A helical minibinder against a Providencia helix-turn-helix transcriptional regulator

The binder covered a largely helical surface of a Providencia helix-turn-helix transcriptional regulator, rich in aliphatic and aromatic side chains and edged with charged ones. The 67-residue design met it mainly through its first and third helices. None of these binders was made or tested, and all structures and binding effects were computed.

Target sequence: MGVFFVGINMIKTDALLRRDVGLFLRQARIDKSLTGYQLAKILKISQQQISRYERGETGINIETLNIFLNVLEKNWLEFFFKVLVNHSSEIADIRTQDEIFYLIERTFFYYYGKLKTR

Starting binder: MSEEEIKKKVEKIMKYLLRLFKYLGADEELIEKLEKVIEEVGDYKAEELLEELAEFMAMMVEEAENQ

The two are predicted to dock like this:
């Protein structure tokens, strides 16, 4: 029972994460007015692979996601907030009343600026 | 919103980001730092917890951009 429930939760959780990330990537592509074919050409992968990322059918690592964000001209903080909001209605409520997200954003840029040593 | 309500919402955000960063393959030292804050969440004031979350997000972005 416990092993079975843990396995099911892990599979469902991974699928939800893939879908959350995929939905973001699809909307970011549409925002840039790019077709899946055009994005595939820029990234030098197949159109089918773009579709699989966007539908959450394949995983993505941090390096590949960073390449997507750069090409699609989206920053990481925008990515985090949109994925979080898409994941949970409770988190979406935070976004809409948004003292917490404002404080996170201010503090993020403070620390991120310190980390970007030249 | 009460301090406890803020802490609970921030804790939920931290737990989701922990799962997301594990999925993306973030550095294990970064993951372990966030896990420790979540384990010790009762020791933090709400403002301190927000600060830890924001710092973690900044460090994760730095990792991603330097790969």
């Amino acid at each position: 029972m416990g092993v079975f429930f843990v396995g099911i939760n892990m599979i469902k959780t991974d699928a939800l994460l893939r879908r959350d990330v995929g939905l973001f990537l699809r909307q970011a592509r549409i925002d840039k007015s790019l077709t899946g074919y055009q994005l595939a050409k820029i990234l030098k992968i197949s159109q089918q692979q773009i579709s699989r990322y966007e539908r959450g059918e394949t995983g993505i690592n941090i390096e590949t996601l960073n390449i997507f964000l750069n090409v699609l001209e989206k920053n990481w903080l925008e990515f985090f907030f949109k994925v979080l909001v898409n994941h949970s209605s409770e988190i979406a409520d935070i976004r809409t009343q948004d003292e917490i997200f404002y404080l996170i954003e201010r503090t993020f840029f403070y620390y991120y600026g310190k980390l970007k040593t030249r | 919103m009460s301090e406890e309500e803020i802490k609970k919402k921030v804790e939920k955000i931290m737990k989701y980001l922990l799962r997301l960063f594990k999925y993306l393959g973030a550095d294990e030292e970064l993951i372990e730092k966030l896990e420790k804050v979540i384990e010790e969440v009762g020791d933090y004031k709400a403002e301190e917890l927000l600060e830890e979350l924001a710092e973690f997000m900044a460090m994760m972005v730095e990792e991603a951009e330097n790969q």

Each variant was built on and compared with the template, the best design up to that point. Residues belong to the binder unless labelled as the target's.

Against the target, p.Tyr16Phe + p.Glu62Tyr was predicted to perform better than the starting design, and it became the template. Phe16, in the first helix, gave up a hydrogen bond to target Asp20 but kept target Leu17, Val83, Leu84 and His87 and added Ile91. Tyr62, in the third helix, traded a salt bridge with target Lys116 for packing against that lysine and target Tyr112, retaining Leu115. Added nonpolar contact may have outweighed the lost polar bonds, though neither substitution was tried alone.

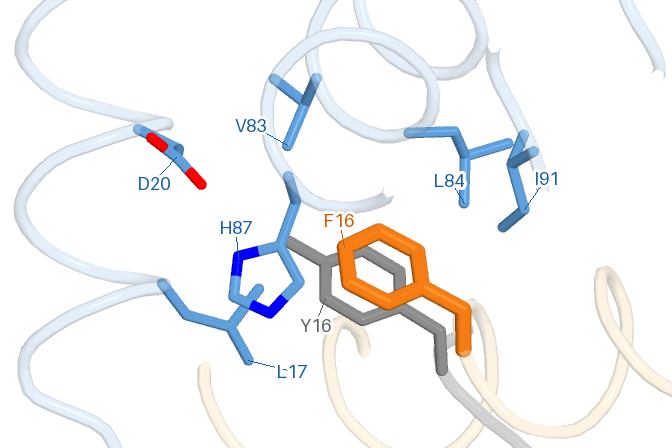
p.Tyr16Phe beside target Asp20, Leu84 and Ile91, with the old side chain gray, the new one orange and target residues blue. Each close-up shows one of several predicted models, with close polar atoms joined by dashes; some don't hold up in repeat predictions, and the text doesn't count them.

With p.Val10Ala + p.Ala54Glu, binding was expected to be far poorer. Val10 had only grazed target Ile100, and alanine made no lasting contact. Ala54 had nestled against target Thr107 and Phe108, whereas glutamate met Tyr111 instead. A larger, charged side chain probably fitted this snug site badly.

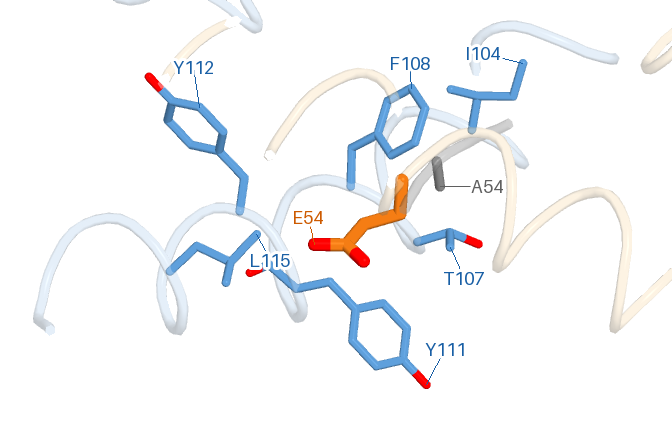
p.Ala54Glu near target Thr107, Phe108 and Tyr111.

For predicted binding, p.Leu20Asn + p.Tyr62Val was detrimental. Leu20 had rested on target Phe79 and Phe80, while the polar asparagine merely brushed target Thr13 and Leu17. Val62 kept the tyrosine's partners, so leaving the aromatic patch seemed the likelier cost.

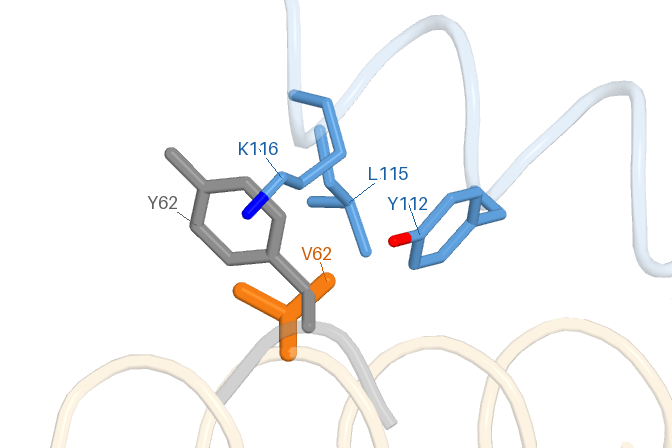
p.Tyr62Val beside target Tyr112, Leu115 and Lys116.

The p.Arg19Gln + p.Leu50Val variant performed on par with the template in the predictions. Gln19 replaced a salt bridge to target Asp14 with a contact to Thr13. Val50 lost target Thr107 but held Leu103 and Ile104, suggesting that a shorter hydrophobic residue sufficed.

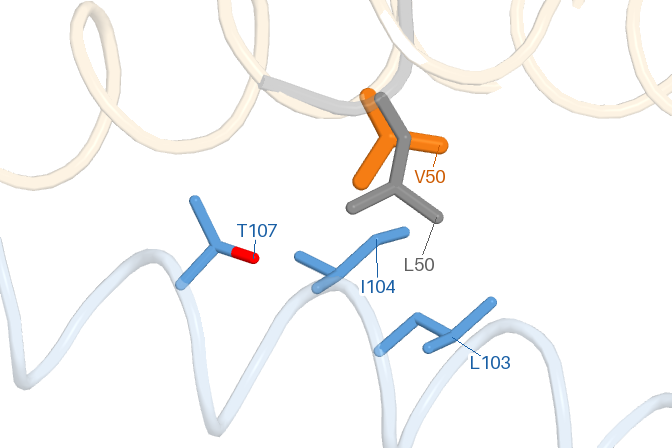
p.Leu50Val beside target Leu103, Ile104 and Thr107.

Given p.Ile13Met + p.Phe16Ser, modelled binding was comparable. Residue 13 moved from target Phe101 to Val85 and Ile91, while Ser16 abandoned the ring's broad contacts and only skimmed target Leu84. Methionine may have compensated, but the contacts did not explain so mild a result.

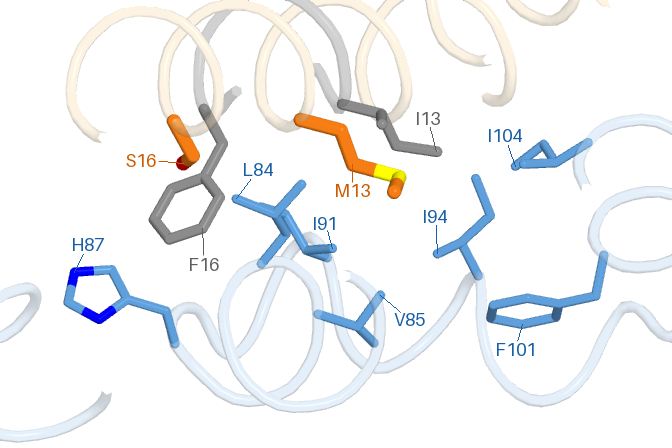
p.Ile13Met and p.Phe16Ser near target Leu84, Val85, Ile91 and Phe101.

As far as computed binding went, p.Arg19Tyr + p.Leu53Tyr was strongly detrimental. Tyr19 exchanged the salt bridge to target Asp14 for contacts with Thr13 and Leu17. Tyr53 still met target Ile104, but Met57 no longer did. Since the bridge had been dispensable earlier, crowding by one of the new rings was a plausible cause.

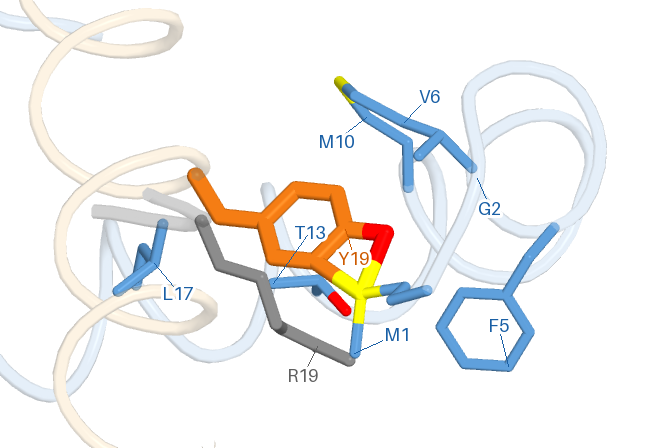
p.Arg19Tyr near target Thr13 and Leu17.

Against the target, p.Leu20Trp + p.Ala64Arg was predicted to perform far worse than the template. Trp20 spread over target Leu17, Asp20, Val21, Phe79 and Val83 but left Phe80. Arg64 kept alanine's contacts with target Ile62 and Trp76 and its backbone hydrogen bond to Asn66. Either bulky replacement may have strained the fit despite the wider contact.

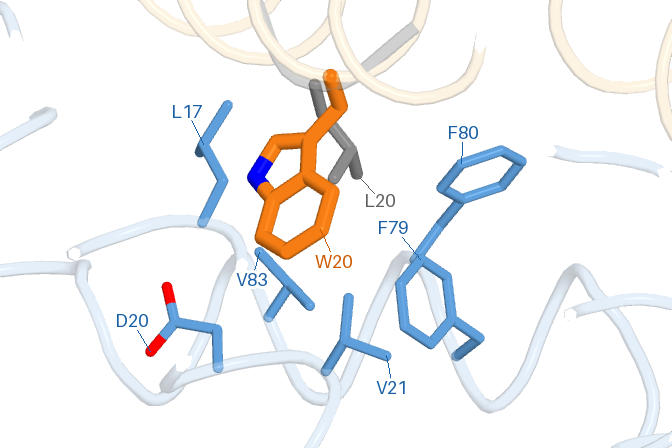
p.Leu20Trp among target Leu17, Val21, Phe79 and Phe80.

With p.Phe16Gln + p.Leu24Glu, binding was expected to be much poorer, and the binder could not be placed reliably. Leu24 had lain against target Ile60, Ile62 and Leu65, with a backbone hydrogen bond to Ile62. Position 16 had already accepted serine, so a charge in this oily groove was the stronger suspect.

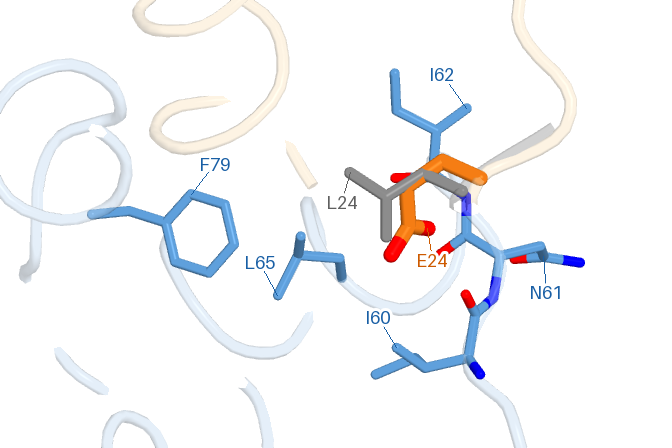
p.Leu24Glu near target Ile60, Ile62 and Leu65, with the variant overlaid on the earlier design's pose.

For predicted binding, p.Lys9Glu + p.Leu24Ile was neutral. Glu9 lost target Ile94 but kept Ile100. Ile24 preserved the backbone bond and the contacts with target Ile62 and Leu65, swapping Ile60 for Trp76. The groove apparently accepted another hydrophobic residue of the same size.

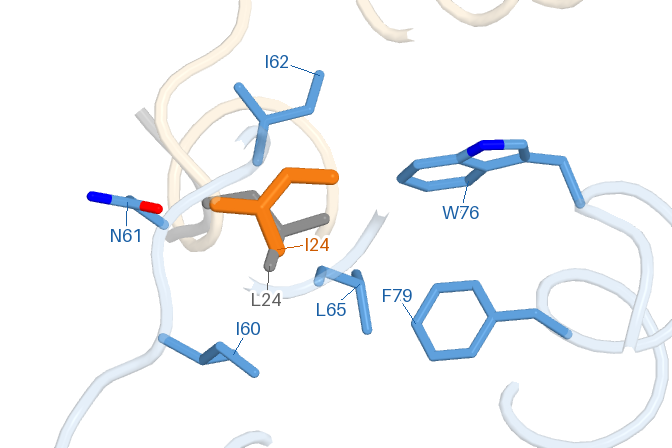
p.Leu24Ile beside target Ile62, Leu65 and Trp76.

The p.Glu55Asp + p.Met57Lys variant fared far worse than the template in the predictions, with no trustworthy binding arrangement. Glu55 had leaned on target Tyr111, and Met57 had sat among target Phe80, Ile104 and Phe108. Burying lysine's charge there was probably costlier than shortening the acid.

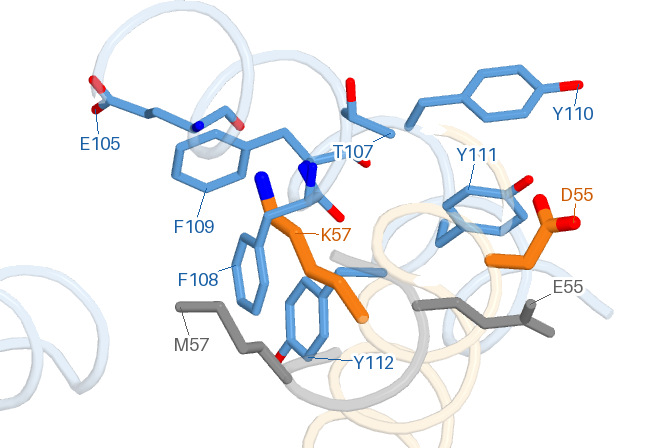
p.Glu55Asp and p.Met57Lys near target Phe108 and Tyr111, with the variant superimposed on the earlier design's pose.

Given p.Leu53Asn + p.Gln67Tyr, modelled binding was far poorer. Asn53 hardly reached target Ile104, which leucine had covered, and Met57 again lost that residue. At the chain's end, Tyr67 kept target Glu63 and added Ile62. Together with p.Leu53Tyr, this hinted that leucine's size and nonpolar character both mattered.

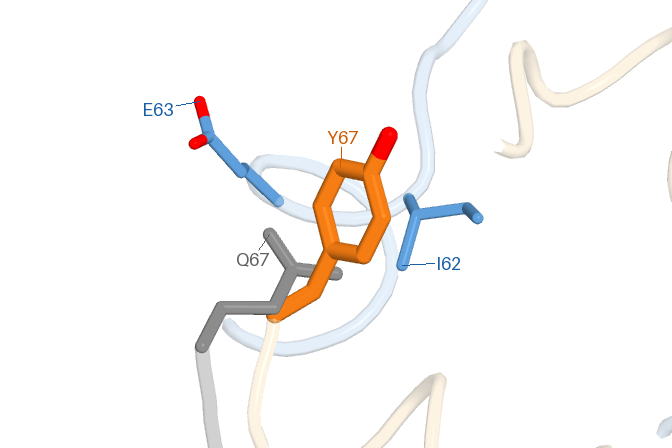
p.Gln67Tyr beside target Ile62 and Glu63.

As far as computed binding went, p.Leu50Ile + p.Val61Thr was neutral. Ile50 held target Leu103 and Ile104 and exchanged Thr107 for Ile100. Thr61 stayed against target Trp76 and Phe108, trading Phe80 for Tyr112. Threonine's valine-like shape presumably eased the change.

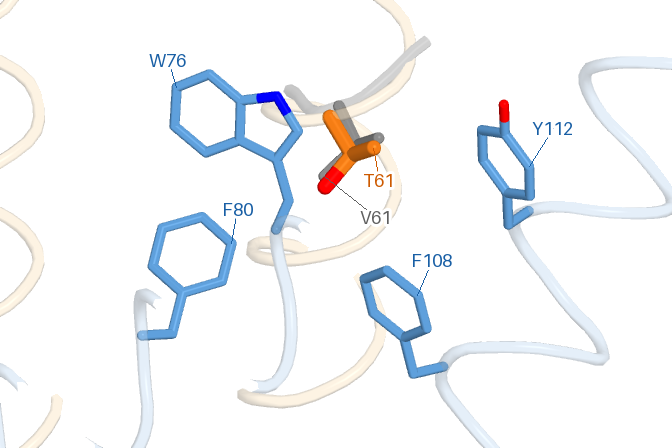
p.Val61Thr among target Trp76, Phe80, Phe108 and Tyr112.

Against the target, p.Ala54His + p.Glu65Trp was predicted to perform much worse than the template. His54 kept target Thr107 but lost Phe108, as glutamate had, again suggesting little room. Trp65 still touched target Tyr112 but lacked the former hydrogen bond, which could also have contributed.

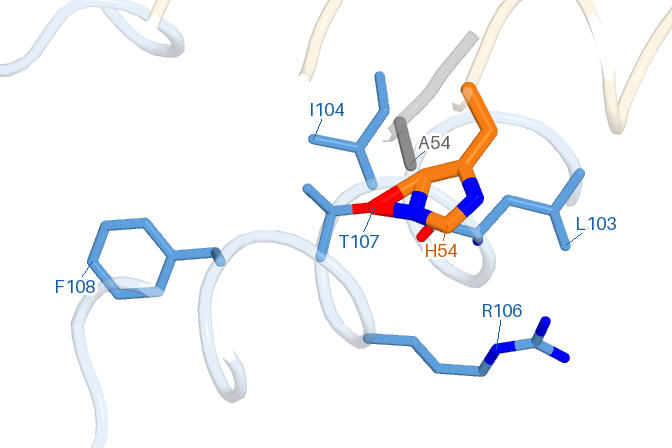
p.Ala54His near target Thr107 and Phe108.

With p.Leu50Gly + p.Met57His, binding was expected to be far poorer, and the complex was too uncertain to interpret. Glycine removed the side chain that had covered target Leu103, Ile104 and Thr107, and it tends to loosen helices. Histidine put a polar ring where methionine had met target Phe80, Ile104 and Phe108. Either could have been responsible.

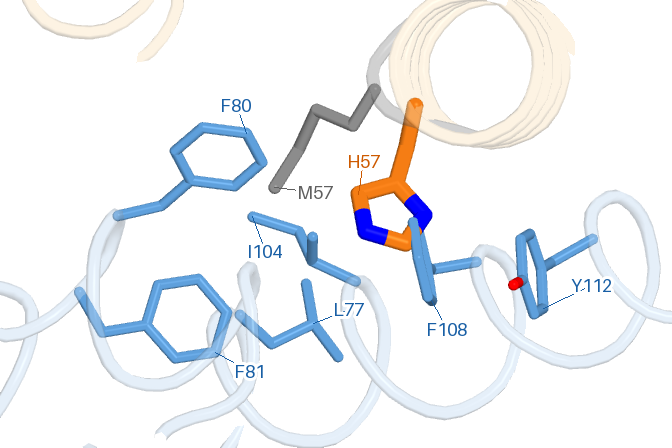
p.Met57His near target Phe80, Ile104 and Phe108, with the variant overlaid on the earlier design's pose.

For predicted binding, p.Ile6Val + p.Phe16Trp was neutral. Residue 6 lost only a glancing contact with target Ile100. Trp16 kept target Val83, Leu84 and His87, and gained Phe80 in place of Leu17 and Ile91. This site appeared to accommodate very different sizes.

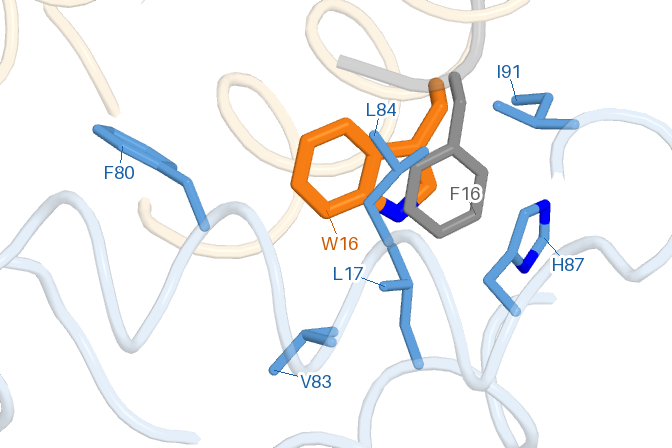
p.Phe16Trp among target Phe80, Val83, Leu84 and His87.

The p.Leu50Ile + p.Met60Phe variant outperformed the template in the predictions and replaced it. Ile50 retained target Leu103 and Ile104 but not Thr107. Met60 had scarcely touched target Ile62, whereas Phe60 lay against Ile62, Trp76 and Phe80, although Leu24 lost its backbone bond to target Ile62. Because p.Leu50Ile had appeared in a neutral variant, the ring filling this aromatic corner was the likelier source of the gain, though it was never tried alone.

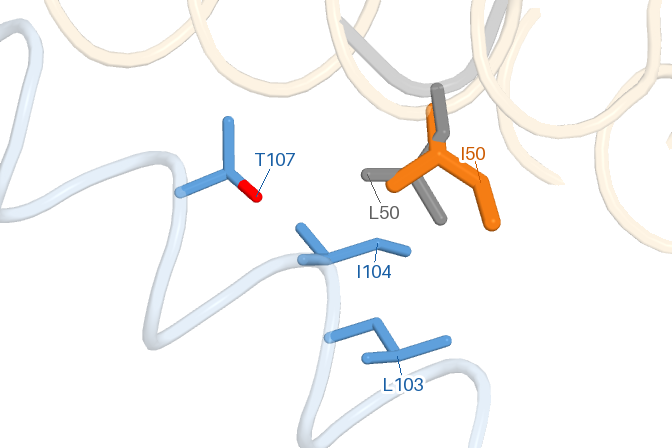
p.Leu50Ile beside target Leu103, Ile104 and Thr107.

The best design overall was therefore p.Tyr16Phe + p.Leu50Ile + p.Met60Phe + p.Glu62Tyr, which had a confidently modelled interface and was predicted to bind better than the start.

Final binder: MSEEEIKKKVEKIMKFLLRLFKYLGADEELIEKLEKVIEEVGDYKAEELIEELAEFMAMFVYEAENQ

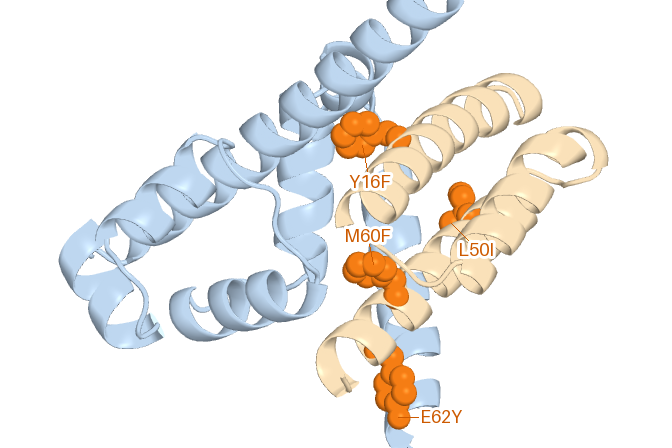
The final complex, with the target pale blue, the binder pale orange and side chains that differ from the start as orange spheres.

Overall, the predictions favored nonpolar coverage of target Trp76, Phe80, Ile104 and Phe108, although paired substitutions left each position's role an inference. The preferred core had leucine at binder positions 20 and 53, leucine or isoleucine at 24, a small alanine at 54, methionine at 57 and phenylalanine at 60. Branched hydrophobic residues suited 50, valine or threonine suited 61, and tyrosine at 62 covered target Tyr112, Leu115 and Lys116. Position 16 was permissive, and individual salt bridges at the rim appeared expendable. The predictions disfavored variants with charged or polar residues at 20, 24, 53, 54 or 57, bulky rings at 20, 53 or 54, or glycine at 50.